# Stepwise changes to a minibinder against a C_GCAxxG_C_C family protein

The target was a C_GCAxxG_C_C family protein from Eubacteriales.

Target sequence: MSEREKTAVRLFASGVNCAQAVLMTYADIAGLTQEQAARVACGLGGGIGRLRDNCGAFSSAVMLCAALEGADGAKPEHRPQTYARVQRVYRAFIARNGSICCAELLGREKKPESPTPDARTNAYYSSRPCAKIIRMTCKIIDEMLAENAAGQED

Starting binder: GKPSKEEIEEFKVELRRFLKNLTYATPEELIRTRRRFIKFRKKNEDVEELKELMDDVEILIILLAVKYGISEEEQ

Modelled complex:
């Protein structure tokens, strides 16, 4: 595992949700502090606040697409590039994990759950794919960073 | 050099046993299991067929070490 992959797994183990783990790991690229990244990502955990919809790790990778390679998502002219990166992240995520839906990744029905997070027991960690998905999401982000660096060798 | 296909399958069985042992590990058992896994990983770090399972074991070790408040580094 890379150092970023280990950092994201350690953050998740410390109690942050999957969205926070990914965004905080790449806060430097996003131009955010750790606290800012934790704040903006918080609601996306549990597949959007435990609605078990889009995976929080995927959602954080989407947010990073506007900041990769010095892109500025605040500029309307950069929107097509950002959307192209989102579609790349989506395809890579599907190829590795089979779905972007938290419920499907956990093997349960998609329905709203209690806003209270589940306890972080040994069984929680050993039975859920979340830490593995977080690691694979970091790998997708790192691959995009490496490809862009190779393409800009001039 | 490279392990045979039979050896790779035996190593996969051993890696799945690491995962099972970690699921029920006490803090002391985690430390012993992590020490054994580090040796296993050093011997097999070049074996691509084992990479995914070795990463799964490493992830679980990191998660449980943080949960138990145990340093991930061995001294």
């Amino acid at each position: 595992m890379s150092e970023r992959e280990k950092t994201a797994v350690r953050l998740f183990a410390s109690g942050v949700n999957c969205a926070q783990a990914v965004l905080m790991t790449y806060a430097d690229i996003a131009g955010l502090t750790q606290e800012q990244a934790a704040r903006v990502a918080c609601g996306l955990g549990g597949g959007i606040g435990r609605l078990r919809d889009n995976c929080g790790a995927f959602s954080s990778a989407v947010m990073l697409c506007a900041a990769l390679e010095g892109a500025d998502g605040a500029k309307p002219e950069h929107r097509p590039q950002t959307y192209a990166r989102v579609q790349r992240v989506y395809r890579a995520f599907i190829a590795r994990n089979g779905s972007i839906c938290c419920a499907e990744l956990l093997g349960r029905e998609k329905k709203p759950e209690s806003p209270t997070p589940d306890a972080r027991t040994n069984a929680y960690y050993s039975s859920r794919p979340c830490a593995k998905i977080i690691r694979m999401t970091c790998k997708i982000i790192d691959e995009m960073l490496a490809e862009n660096a190779a393409g800009q060798e001039d | 050099g490279k392990p045979s296909k039979e050896e790779i399958e035996e190593f996969k069985v051993e890696l799945r046993r690491f995962l099972k042992n970690l699921t029920y590990a006490t803090p002391e058992e985690l430390i012993r299991t992590r020490r054994r896994f580090i040796k296993f990983r050093k011997k097999n770090e070049d074996v691509e067929e084992l990479k995914e399972l070795m990463d799964d074991v490493e992830i679980l070790i990191i998660l449980l070490a943080v949960k138990y408040g145990i340093s991930e580094e061995e001294q």

All structures and outcomes here were computed predictions, not laboratory measurements.

## Round 1

Arg41 to Trp, Asp56 to Tyr and Ile62 to Gln, when placed in the starting binder (the first parent), shifted predicted binding sharply for the worse. In binder helix 3, Asp56 had formed a salt bridge with target Lys132, and Ile62 had rested against target Val9 and Arg10. Arg41, in helix 2, had only grazed the target. The variant could not be placed reliably, so its contacts were unknown.

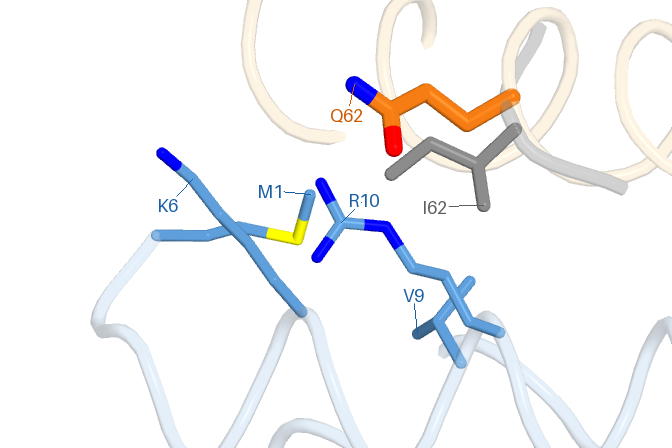
Binder Ile62 to Gln beside target Val9 and Arg10, with the old side chain gray, the new one orange and target residues blue. The close-ups each come from a single predicted structure, whose polar contacts are dashed; only those that persist from model to model count as bonds in the text.

## Round 2

Against the target, Ile59 to Met, Leu63 to Val and Glu72 to Tyr made for an essentially unchanged binder in the prediction. In helix 3, Met59 left target Met1 but reached Val9, Ala131 and Lys132, while the shorter Val63 lost target Val9 and Ala131. Loop residue 72 gave up its salt bridge with target Arg10. Gains may have offset losses, and the parent was kept.

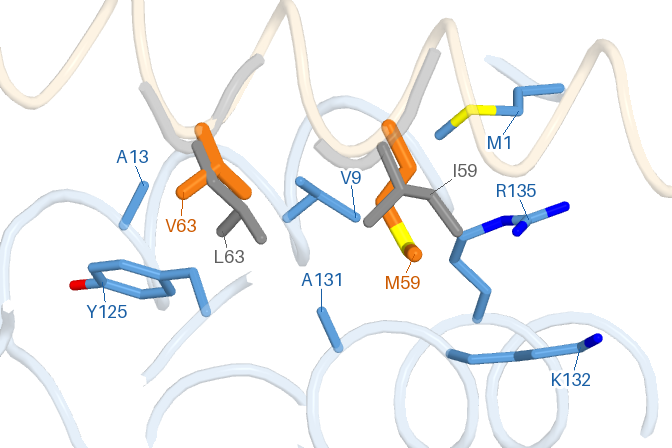
Binder Ile59 to Met and Leu63 to Val, with target Val9, Ala13, Tyr125, Ala131 and Arg135.

## Round 3

The combination of Asp56 to Glu, Leu63 to Met and Leu64 to Ser was predicted to fall far short of the parent. In helix 3, Leu63 had occupied a hydrophobic patch of target Val9, Ala13, Tyr125 and Ala131, while Leu64 had touched target Asn122. No reliable complex emerged, and the effects of these changes could not be separated from that of lengthening Asp56.

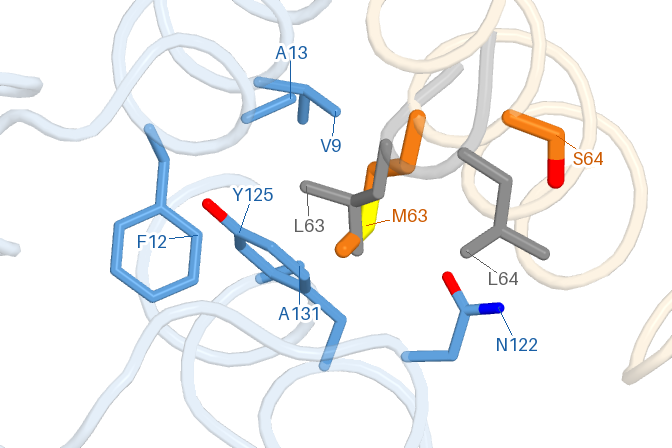
Binder Leu63 to Met and Leu64 to Ser, with target Val9, Ala13, Asn122, Tyr125 and Ala131.

## Round 4

Asp56 to Tyr alone, compared with the parent, was computed to bind worse. The tyrosine made a hydrogen bond to the backbone of target Ser126, which apparently did not repay the lost salt bridge with target Lys132. The decline was smaller than in round 1, suggesting that the other changes there had added to the damage.

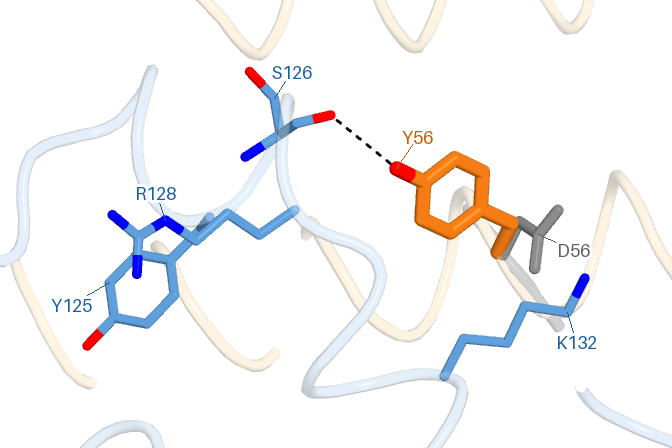
Binder Asp56 to Tyr, with target Tyr125, Ser126, Arg128 and Lys132.

## Round 5

When Tyr24 to Lys, Leu60 to Gln and Lys67 to Leu were introduced, predicted binding improved, and the variant became the parent. In helix 3, Leu67 lay against target Thr121, Asn122 and Tyr125 without the lysine's hydrogen bond, and Gln60 only brushed target Tyr125 and Ser126, where leucine had packed. Backbone hydrogen bonding to target Asn122 moved from binder Thr23 to Leu22 and loop residue Lys24. An uncharged side chain may have suited the surface around position 67, but no change was tested alone.

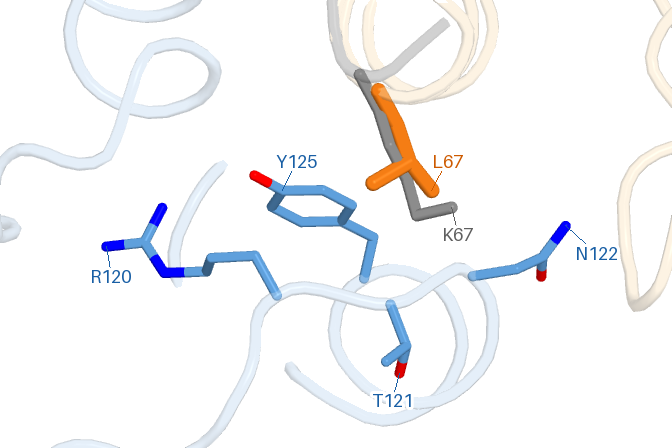
Binder Lys67 to Leu, with target Arg120, Thr121, Asn122 and Tyr125.

## Round 6

The effect of Tyr68 to Glu was to reduce predicted target engagement relative to the new parent. From helix 3, Tyr68 had made a hydrogen bond to target Asn122. Glutamate held no lasting contact, perhaps because it lacked the reach of the aromatic side chain.

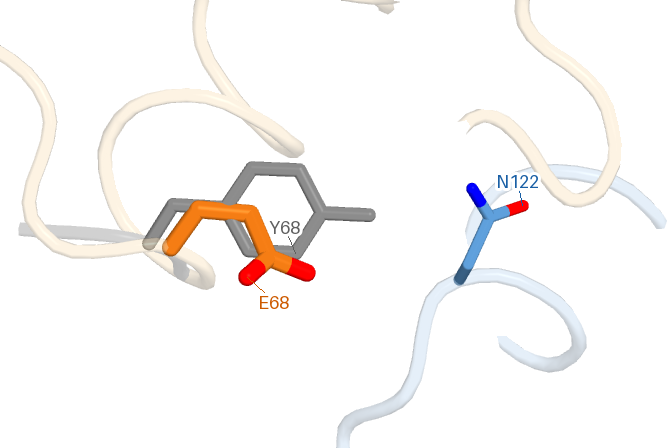
Binder Tyr68 to Glu, with target Asn122.

## Round 7

Ala25 to Leu, Asp55 to Gln and Ile62 to Leu, when placed in the parent, lowered predicted binding greatly. In helix 3, Gln55 replaced a salt bridge to target Arg135 with a hydrogen bond. Leu62 still met target Val9 and Arg10, and loop residue 25 lost only a marginal contact with target Asn122. The missing charge was a plausible cause, although it was not isolated.

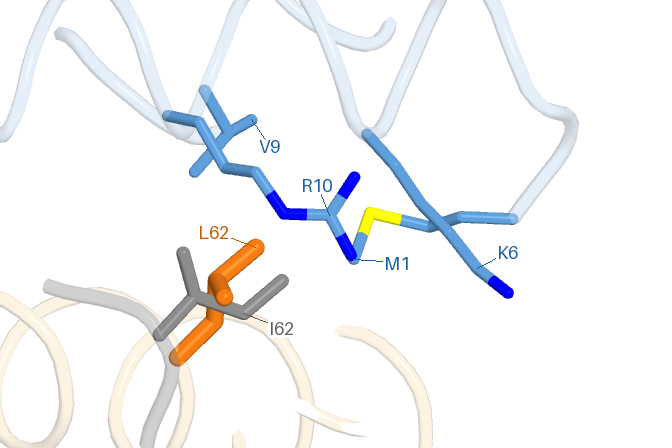
Binder Ile62 to Leu, with target Met1, Lys6, Val9 and Arg10.

## Round 8

Against the target, Asp56 to Pro, Ile59 to Val and Leu67 to Tyr made for a much worse predicted binder. Pro56 lost the pairing with target Lys132 and, lacking a backbone amide hydrogen, may have disturbed helix 3. The smaller Val59 no longer reached target Val9, Ala131 or Lys132, and Tyr67 exchanged target Asn122 for Arg120.

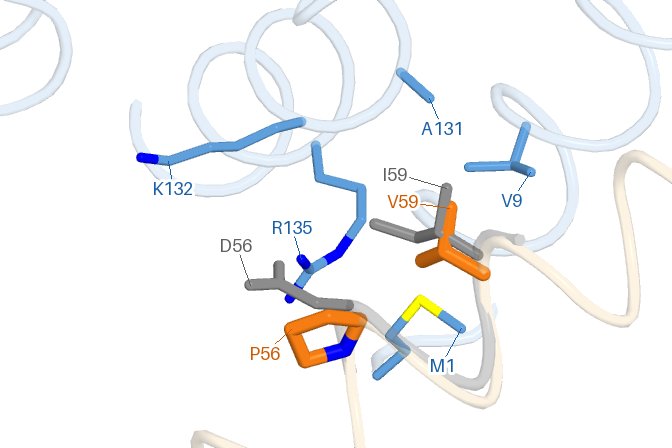
Binder Ile59 to Val and Asp56 to Pro, with target Val9, Ala131, Lys132 and Arg135.

## Round 9

The single change Glu58 to Val roughly matched the parent in predicted binding and was not carried forward. Both side chains leaned on target Met1 from helix 3, suggesting that this contact did not need a charge.

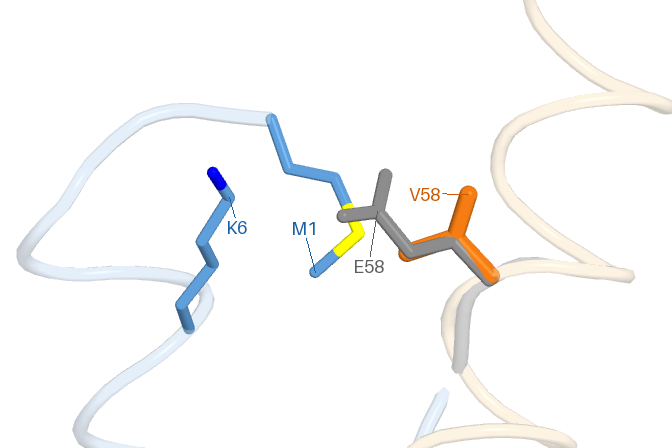
Binder Glu58 to Val, with target Met1 and Lys6.

## Round 10

Leu67 to Tyr alone, set against the parent, was modelled as worse. The ring retained target Thr121 and Tyr125 but lost Asn122, whose backbone hydrogen bond with binder Leu22 gave way to one with Ala25. Binder Ile59 also slipped off target Val9. The bulkier residue may have altered how the binder was seated.

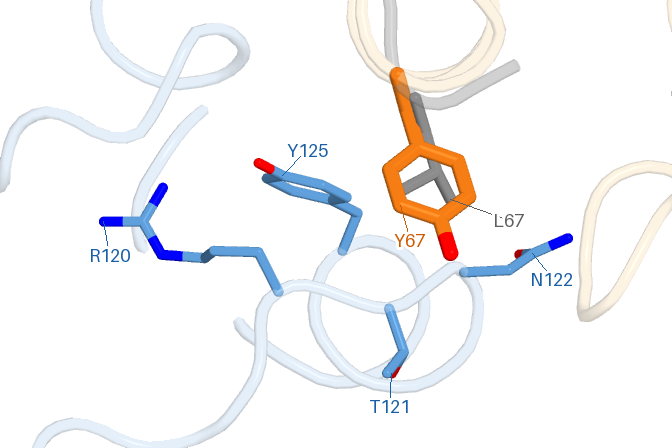
Binder Leu67 to Tyr, with target Arg120, Thr121, Asn122 and Tyr125.

## Round 11

When Asp55 to Arg was introduced, predicted binding weakened. The new side chain still touched target Arg135, but a salt bridge had become a pair of neighboring positive charges. Lost attraction and added repulsion probably explained the result.

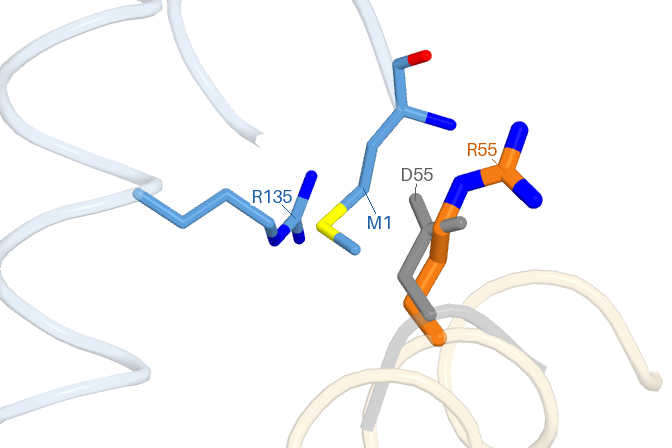
Binder Asp55 to Arg, with target Met1 and Arg135.

## Round 12

The joint effect of Leu22 to Met, Asp56 to Leu and Glu58 to Gly was a large reduction in predicted engagement. Met22, in helix 1, kept the backbone hydrogen bond to target Asn122. Leu56 touched target Lys132 but could not pair with its charge, while Gly58 lost target Met1 and may have made helix 3 less stable.

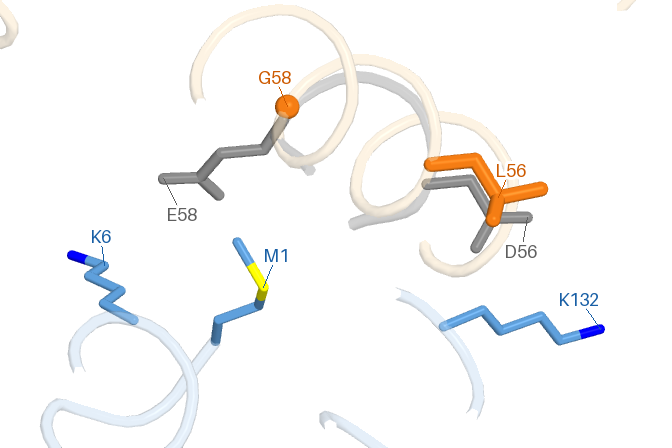
Binder Asp56 to Leu and Glu58 to Gly, with target Met1, Lys6 and Lys132.

## Round 13

Glu58 to Tyr, Gln60 to Met and Leu67 to Met, when placed in the parent, shifted predicted binding unfavorably. Tyr58 added contact with target Lys6, Met60 settled against target Tyr125 and Ser126, and Met67 kept the leucine's partners. Although binder Ile59 lost target Ala131, the contacts did not clearly explain the decline.

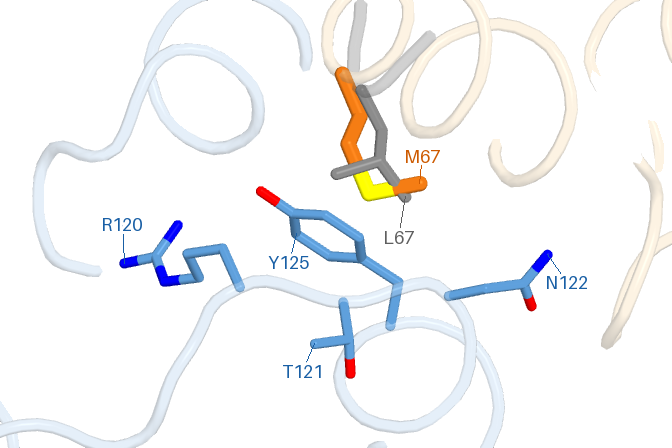
Binder Leu67 to Met, with target Arg120, Thr121, Asn122 and Tyr125.

## Round 14

Against the target, Ile59 to Thr made for a better predicted binder, which became the parent. Isoleucine had touched target Met1, Val9, Ala131, Lys132 and Arg135. Threonine packed only against target Val9 but made a hydrogen bond to target Arg135, which also gained a salt bridge with binder Asp56. Its methyl and hydroxyl groups probably suited this boundary between hydrophobic and charged surfaces.

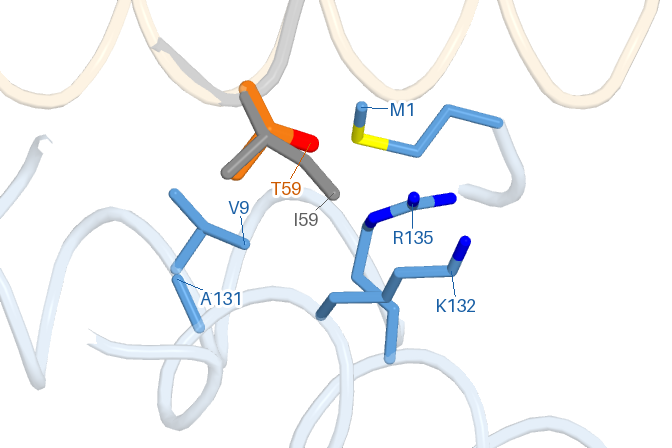
Binder Ile59 to Thr, with target Met1, Val9, Ala131, Lys132 and Arg135.

## Round 15

Lys42 to Arg was predicted to perform about as well as the new parent and was not retained. Neither side chain made sustained contact with the target from this helix 2 position, and the charge was conserved.

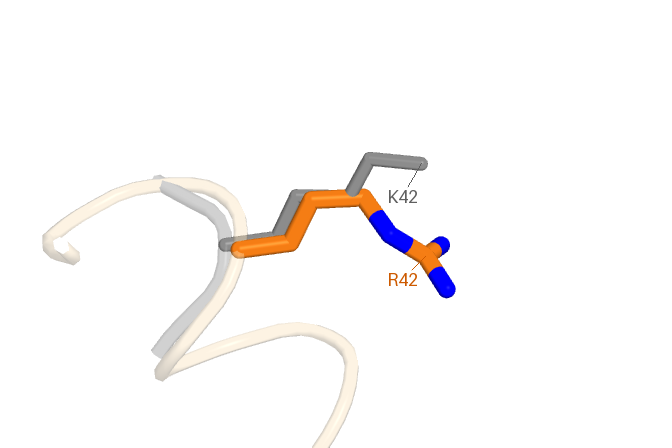
Binder Lys42 to Arg, with no target residue near enough to draw.

## Round 16

Glu6 to Lys, Arg17 to Gln and Arg32 to Lys, compared with the parent, were computed to be roughly equivalent and were not kept. Binder positions 6 and 17 in helix 1, and 32 in helix 2, lay outside the interface before and after, which probably explained their tolerance.

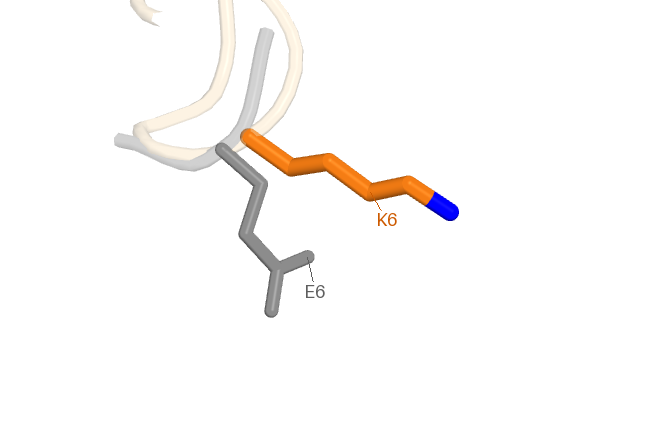
Binder Glu6 to Lys, with no target residue close enough to show.

## Round 17

When Leu22 to Asn, Asp56 to Asn and Ile62 to Tyr were introduced, predicted binding weakened greatly. Asn56 lost the salt bridges to target Lys132 and Arg135, and Asn22 bonded to target Ser126 instead of Asn122. Tyr62 spread beyond target Val9 onto Met1, Lys6 and Arg10. The binder also shifted, bringing its Arg41 near the like charge of target Arg135. New contacts, including a salt bridge from binder Glu58 to that target arginine, apparently did not compensate.

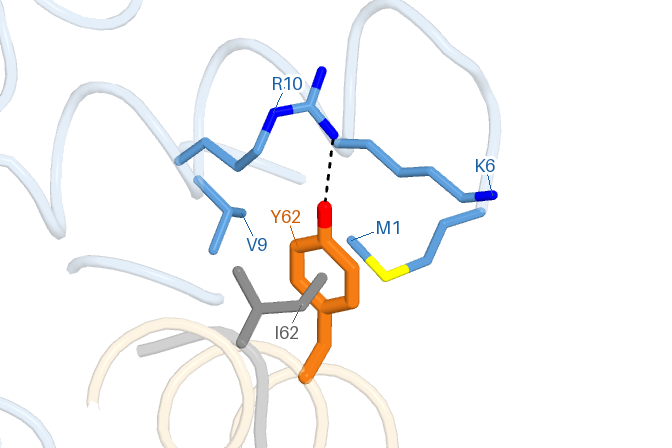
Binder Ile62 to Tyr, with target Met1, Lys6, Val9 and Arg10.

## Final design and target preferences

The best design came from round 14 and was predicted to bind far better than the start. It carried Tyr24 to Lys, Ile59 to Thr, Leu60 to Gln and Lys67 to Leu.

Final binder: GKPSKEEIEEFKVELRRFLKNLTKATPEELIRTRRRFIKFRKKNEDVEELKELMDDVETQIILLAVLYGISEEEQ

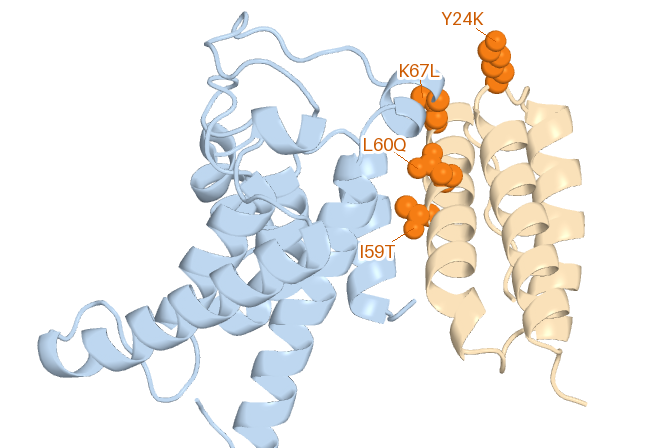
The final complex, with the target pale blue, the binder pale orange and side chains that differ from the start as orange spheres.

The predictions favored an interface carried by binder helix 3. Aspartates at 55 and 56 paired with the basic patch of target Lys132 and Arg135, supported by a small hydroxyl-bearing residue, Thr59. Aliphatic Ile62, Leu63 and Val66 covered the hydrophobic surface around target Val9 and Ala13. Binder Leu64, Leu67 and the hydrogen-bonding Tyr68 gathered around target Asn122, joined by backbone hydrogen bonds from the end of helix 1.

The predictions argued against replacing either aspartate, since every such variant fared worse, though most carried other changes too. They also disfavored tyrosine at 67 and glutamate at 68 and, less conclusively, proline or glycine within helix 3. Position 58 tolerated valine, and changes away from the interface made little difference. Overall, they favored matched charges and well-placed hydrogen bonds over simply touching more of the target.